# Side-chain recognition between a minibinder and a GST N-terminal domain-containing protein

The target is a GST N-terminal domain-containing protein, and the sequence used here may represent a single domain of it.

Target sequence: MSDTTSRPIVYFKNNCPFCLKVKLFLLEAGMMDDVEIREFEPGSKQEKEIRAELDTRLEKVSFPSAQLEPGRYIAESDDIIAFLAARSGREPASMPVLNNYVEGALKPMLKLWKENLELKAAAA

Its partner is a minibinder of 66 residues with three helices.

Starting binder sequence: GSELSEDELKAIQALEVLARLKAKKKRGIKFSRRQVRKAFEDRFKSKGLELSDDEFQMLYYLFNEN

Predicted structure:
């Protein structure tokens, strides 16, 4: 049997809205036990350890990121969700809690952030 | 207005690159994540600015927004 015993590993930075998107997918999909989660507080010793591991594997370390299988690493929350969804048969588009977060909190926050950039540029 | 804060200069550069990339995307040009990051990083570096991972991630999300 070529079935691996290792689970995908997901690396989270606490207080990161894109990390929260992946967490909400995992929770709503019932996949919390299907992955190993390595999460850190910004500034902690654990952050240093996780960055050291990822620095040899990713061109540029960012969060969330994931080890999909030994030696295969990706970053970008939507790519991680797409990989996990494909393996589980879950449809992210049909997940009301995840979609409510994305449409009701994440996208509005990004829109306000972009408007803040526009105001700063106009003030120059 | 001849004295720009770091935040104001960053905002101008970020918006200019974002607009340029989105216009090309609308014309059907495809960019990898690496190519998008390089476009922002090169522009920021040319102006003596740093691009944080969080800033890039937000800009990348805005770039991919329809």
């Amino acid at each position: 049997m070529s079935d691996t015993t290792s689970r995908p590993i997901v690396y989270f930075k606490n207080n990161c809205p894109f990390c929260l998107k992946v967490k909400l997918f995992l929770l709503e999909a019932g996949m919390m036990d299907d992955v190993e989660i390595r999460e850190f507080e910004p500034g902690s010793k654990q952050e240093k350890e996780i960055r050291a591991e990822l620095d040899t594997r990713l061109e540029k370390v960012s969060f969330p990121s994931a080890q999909l299988e030994p030696g295969r690493y990706i970053a970008e929350s939507d790519d991680i969700i797409a990989f996990l969804a494909a393996r589980s048969g879950r449809e992210p588009a049909s997940m009301p809690v995840l979609n409510n977060y994305v449409e009701g909190a994440l996208k509005p926050m990004l829109k306000l952030w972009k408007e803040n950039l526009e105001l700063k540029a106009a003030a120059a | 207005g001849s004295e720009l804060s770091e935040d104001e200069l960053k905002a101008i550069q970020a918006l200019e690159v974002l607009a340029r990339l989105k216009a090309k995307k609308k014309r059907g040009i495809k960019f990898s994540r690496r190519q998008v990051r390089k476009a922002f990083e090169d522009r920021f570096k040319s102006k003596g600015l740093e691009l944080s991972d969080d800033e890039f991630q937000m800009l990348y999300y805005l770039f991919n927004e329809n």

The site on the target includes a helical stretch bearing L110, W113, K114, L117, E118, K120 and A121, followed by A124 at the chain's end. Earlier parts of the target chain supply the aromatic F18 and F63 and the charged K13, R51, E59, K60 and E76.

All structures and binding effects described here are computed, and none comes from experiment. Each candidate is made from the reference, the best design so far, and compared with it.

## K47F

Binder K47, in helix 2, has no lasting contact with the target. Replacing it with phenylalanine leaves predicted affinity about level, and the reference stands. The ring finds no steady partner either, which probably explains why so different a side chain matters so little.

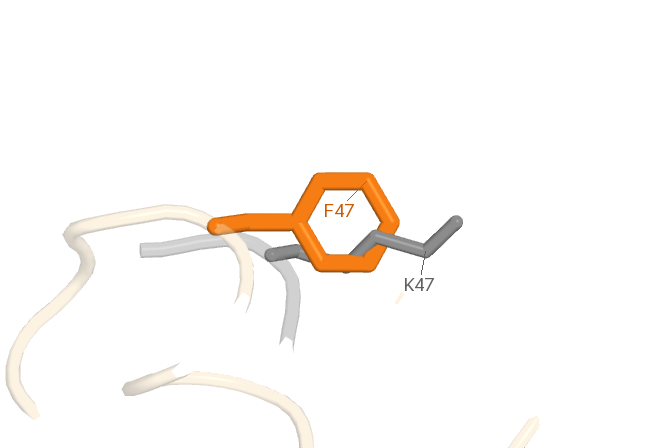
Binder substitution K47F, with the old side chain in gray and the new in orange; target residues, blue in the close-ups, are too distant to appear here. Throughout, dashed lines are the polar contacts of just the one model drawn; the discussion ignores those that don't recur across predictions.

## R37E

In helix 2, binder R37 lies against target K60, bringing like charges together. With glutamate in its place, predicted affinity rises, and the candidate becomes the reference.

E37 keeps the packing and adds a salt bridge to K60. Exchanging repulsion for attraction is the likely benefit, even though the positive binder R34 now also sits near that lysine.

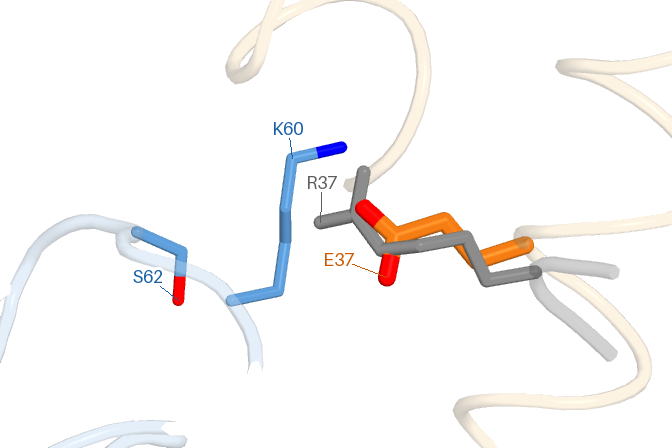
Binder substitution R37E beside target K60 and S62.

## D7E/A14W

Both substitutions fall in helix 1, where binder D7 rests against target K120 in a salt bridge and binder A14 only grazes target L117. Predicted affinity falls sharply, and neither is kept.

The candidate cannot be placed reliably on the target. Glutamate preserves the charge at position 7, whereas tryptophan adds much bulk at 14, so crowding is a plausible cause, although this pair alone cannot assign the blame.

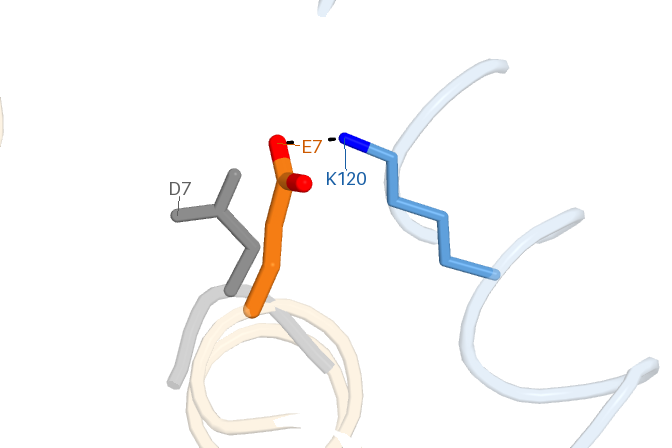
Binder substitution D7E with target K120.

## D7W/M58D

This candidate replaces binder D7, the salt-bridge partner of target K120, and binder M58, which lies in helix 3 against target L110 and W113. The result is a large fall in predicted affinity, leaving the reference unchanged.

No dependable bound arrangement emerges. Tryptophan cannot supply the salt bridge, and aspartate would bring a charge onto a nonpolar surface. Either change, or both, could account for the loss.

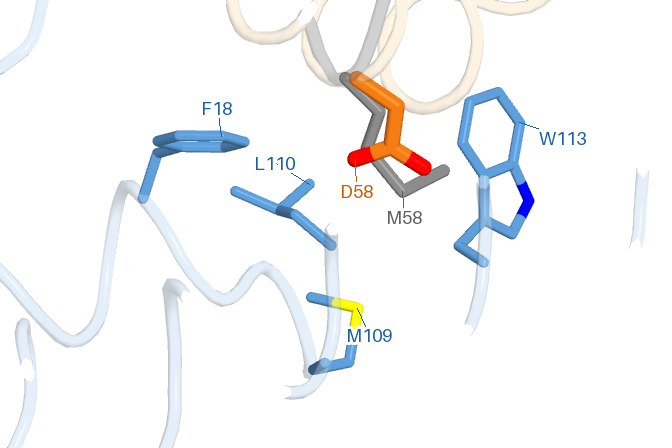
Binder substitution M58D, laid onto the earlier design's pose, with target F18, M109, L110 and W113.

## A11L

The methyl group of binder A11, in helix 1, touches target L117. When leucine replaces it, predicted affinity drops steeply, so alanine stays.

The binder's position becomes uncertain, and new contacts cannot be read. The likely difficulty is space: alanine lets helices approach closely, and a larger side chain may hold them apart even when it is suitably nonpolar.

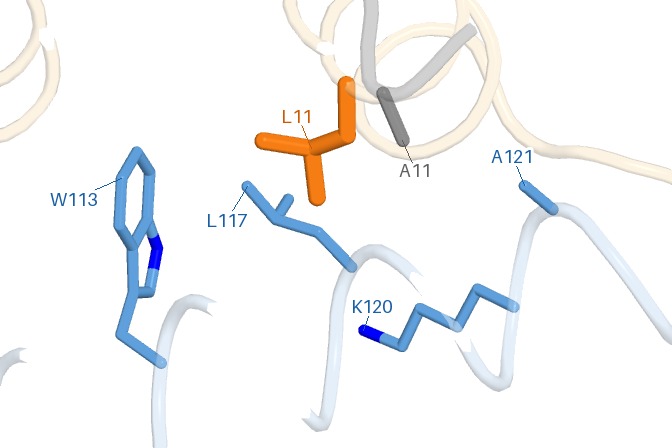
Binder substitution A11L among target W113, L117, K120 and A121.

## S52T

Binder S52 occupies a loop and makes no consistent contact with the target. Threonine brings no appreciable change in predicted affinity and is not adopted. It too stays free of steady contact, so its added methyl group presumably has little to act on.

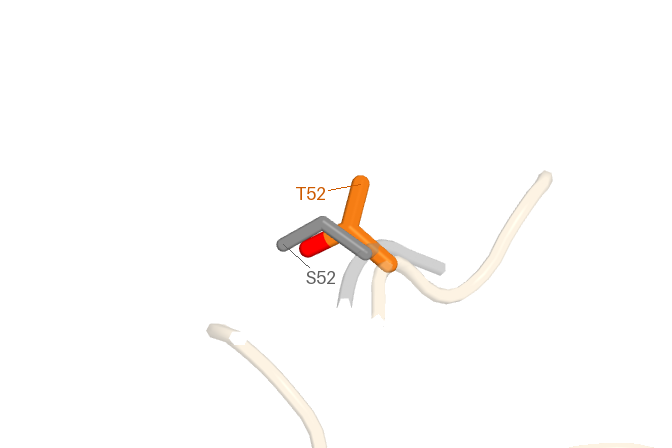
Binder substitution S52T, with no target residue near enough to be drawn.

## Y61E

In helix 3, binder Y61 leans on target K107 and L110. Predicted affinity falls far below that of the reference when glutamate takes its place, and tyrosine is retained.

The modelled complex has no trustworthy geometry. Although glutamate could in principle pair with lysine, the result suggests that this position depends on the broad ring, which can cover both leucine and the hydrocarbon part of lysine.

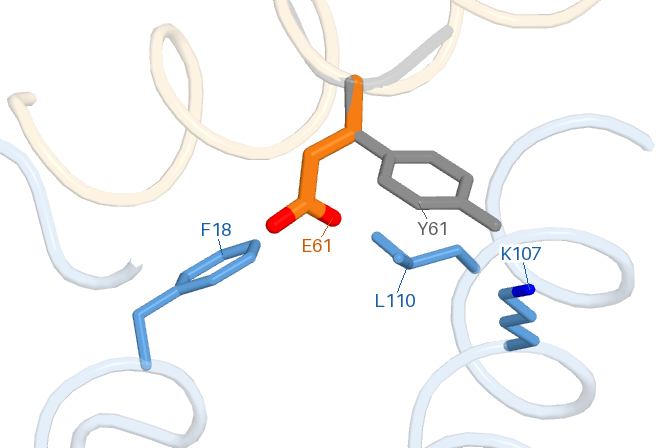
Binder substitution Y61E, superimposed on the earlier design's pose, with target F18, K107 and L110.

## L15Q

Binder L15, in helix 1, sits against target L117 and E118. Substituting the polar glutamine lowers predicted affinity, and the reference holds.

Q15 only brushes target L117, E118 and A121. Elsewhere, binder I12 takes over from binder E8 against target A124, binder Y61 leaves target K107, and binder K22 approaches the like-charged target K114. Looser nonpolar packing at position 15 is the simplest explanation, though these shifts may contribute.

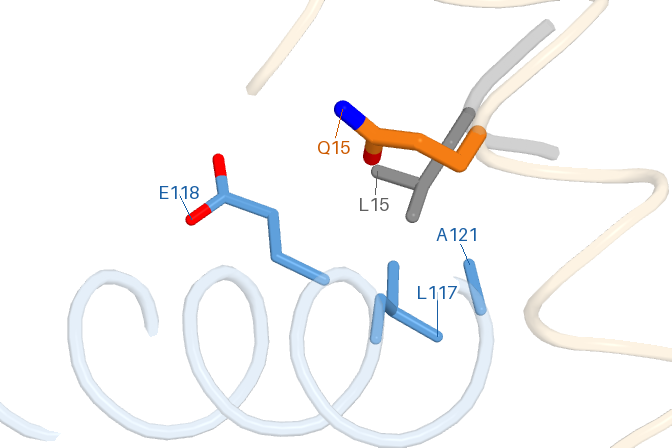
Binder substitution L15Q with target L117, E118 and A121.

## L15W

The same binder leucine, in contact with target L117 and E118, now becomes tryptophan. Predicted affinity falls, and L15 remains.

The indole spreads over target K114, L117, E118 and A121, and binder I12 reaches target A124. However, binder D7 loses its packing and salt bridge with target K120, and binder E8 parts from A124. The large ring appears to gain local contact at the cost of unseating the start of helix 1.

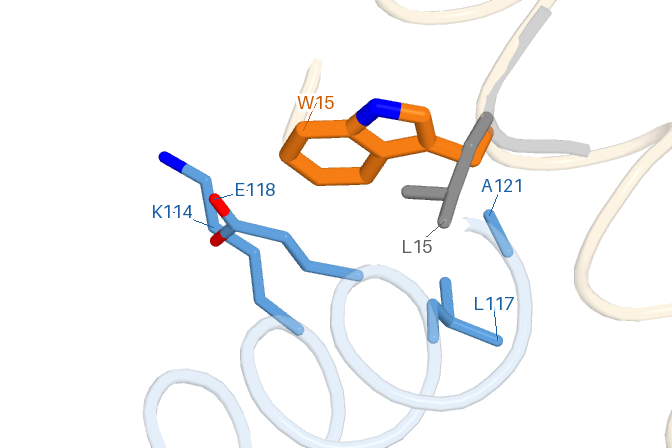
Binder substitution L15W with target K114, L117, E118 and A121.

## L62A

Binder L62 extends from helix 3 to target W113 and K114. Trimming it to alanine produces a large drop in predicted affinity, and the candidate is set aside.

A62 no longer reaches W113 and scarcely meets K114, while binder E8 loses contact with target A124. The leucine's nonpolar cover over the target tryptophan seems to be an important part of the interface.

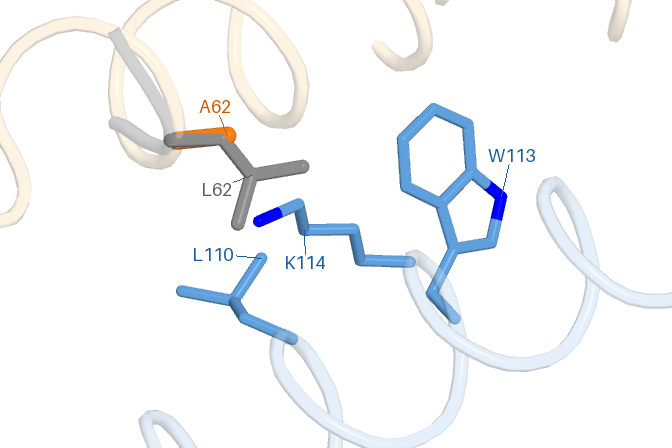
Binder substitution L62A near target L110, W113 and K114.

## M58V

Valine here replaces binder M58, whose side chain rests on target L110 and W113. Predicted affinity falls heavily, so the reference keeps methionine.

No reliable binding mode is found. Valine is nonpolar, but it is shorter, branches next to the backbone and is less suited to a helix. The position probably needs methionine's reach and flexibility, which the earlier aspartate also lacks.

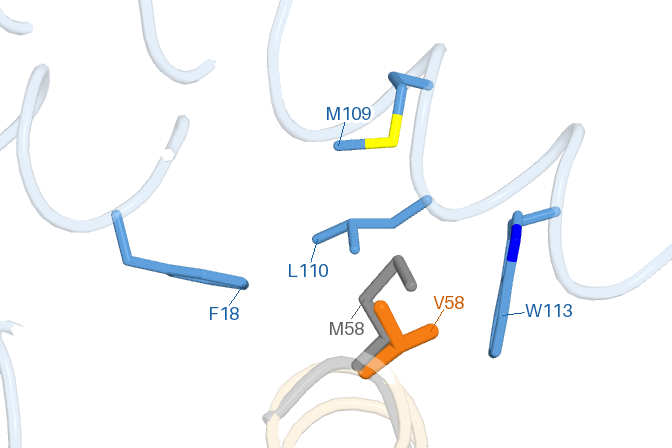
Binder substitution M58V with target F18, M109, L110 and W113.

## E37W/D53W

Binder E37 packs against target K60 and pairs with its charge, while binder D53, in helix 3, forms a salt bridge to target R51. With tryptophan at both positions, predicted affinity declines, and both acids are kept.

Each ring lies against K60, but the original salt bridges are gone, as is the one from binder E41 to K60. Binder Y61 also loses target K107. Packing seems a poor exchange for charge pairing here, though the share of each substitution is unknown.

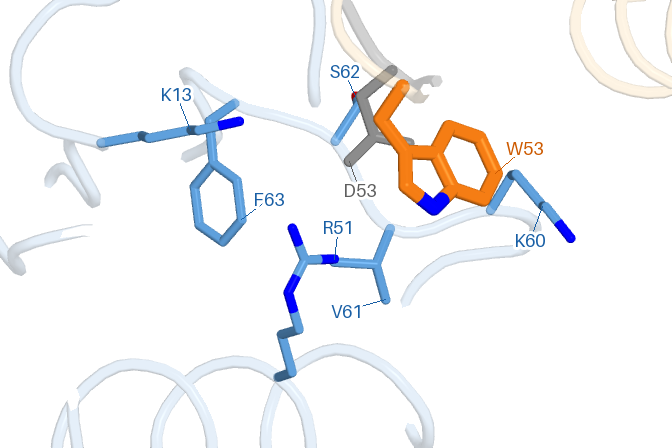
Binder substitution D53W with target K13, R51, K60, V61, S62 and F63.

## D7E/D53E

Two binder aspartates each gain a methylene group: D7, paired with target K120, and D53, paired with target R51. Predicted affinity rises greatly, making this candidate the reference.

E7 preserves the packing and salt bridge with K120, although binder E8 loses its contact with that lysine. E53 now bridges to target K13 as well as R51. That longer reach is a plausible source of the gain, but neither substitution is tested alone. The success of a design containing E7 does point toward A14W as the trouble in D7E/A14W.

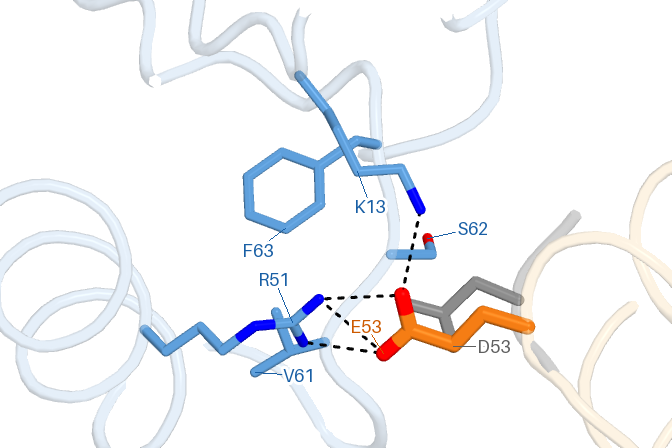
Binder substitution D53E with target K13, R51, V61, S62 and F63.

## E37R

Binder E37, salt-bridged to target K60, reverts to its original arginine. A fall in predicted affinity follows, and glutamate is carried forward.

R37 touches K60 but cannot pair with its charge. Binder R34 is no longer close to that lysine, yet this apparently does not compensate. The substitution and its reversal both support a preference for negative charge at position 37.

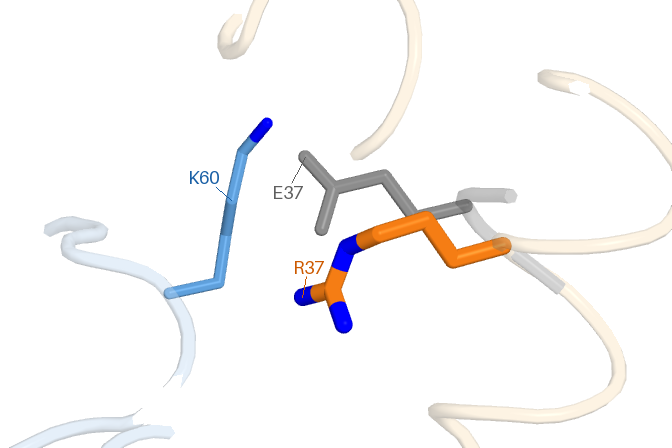
Binder substitution E37R beside target K60.

## L4P

Binder L4, in the loop before helix 1, contacts target A124. Proline at this position raises predicted affinity and enters the reference.

P4 still touches A124, while binder E8 gains packing against target K120 and A123, and binder I12 against A124. Proline restricts the backbone and may thereby settle the start of the helix against the end of the target.

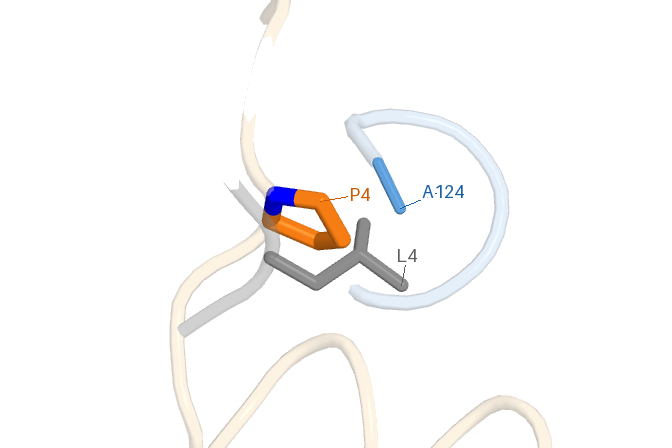
Binder substitution L4P beside target A124.

## I12V

In helix 1, binder I12 meets target A121 and A124. Predicted affinity is essentially unchanged with the smaller valine, and the reference keeps isoleucine. V12 holds on to A121 but not A124, suggesting that the latter contact contributes little.

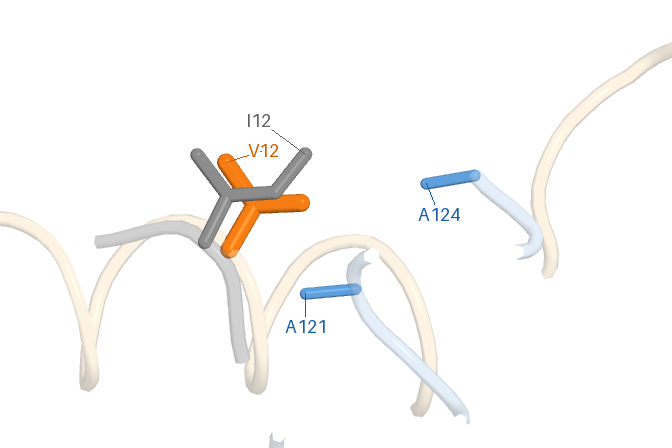
Binder substitution I12V with target A121 and A124.

## The final design

The best design overall carries L4P/D7E/R37E/D53E. Its predicted affinity is far above that of the starting binder, and its interface is modelled with confidence.

Final binder sequence: GSEPSEEELKAIQALEVLARLKAKKKRGIKFSRRQVEKAFEDRFKSKGLELSEDEFQMLYYLFNEN

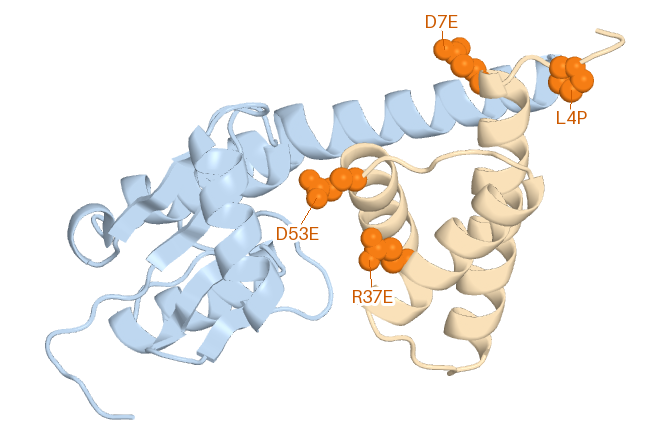
The whole final complex, with the target in pale blue, the binder in pale orange and the side chains that differ from the start as orange spheres.

## What this target wants from a binder

The predictions favor substantial, largely nonpolar side chains on binder helix 3, where M58, Y61 and L62 together cover target F18, L110, W113 and K114. On helix 1 they favor a close fit against target L117, with a small alanine at position 11 and a medium-sized leucine at 15. Proline is preferred to leucine at binder position 4, and position 12 accepts either isoleucine or valine.

Around this core, the favored binder meets target bases with acids: E37 pairs with target K60, E53 with target K13 and R51, and E7 with target K120. The evidence is clearest at position 37, since the glutamates at 7 and 53 are supported only as a pair. Binder D54, paired with target K13, and binder Q57, hydrogen-bonded to the backbone of target F63, also belong to the modelled interface but remain untested.

The predictions argue against shortening binder M58 or L62, replacing Y61 with an acid, enlarging A11 and probably A14, putting a polar or very bulky residue at 15, and facing target K60 with a positive charge at 37. The substitutions tried away from the interface, at binder positions 47 and 52, offer no predicted advantage.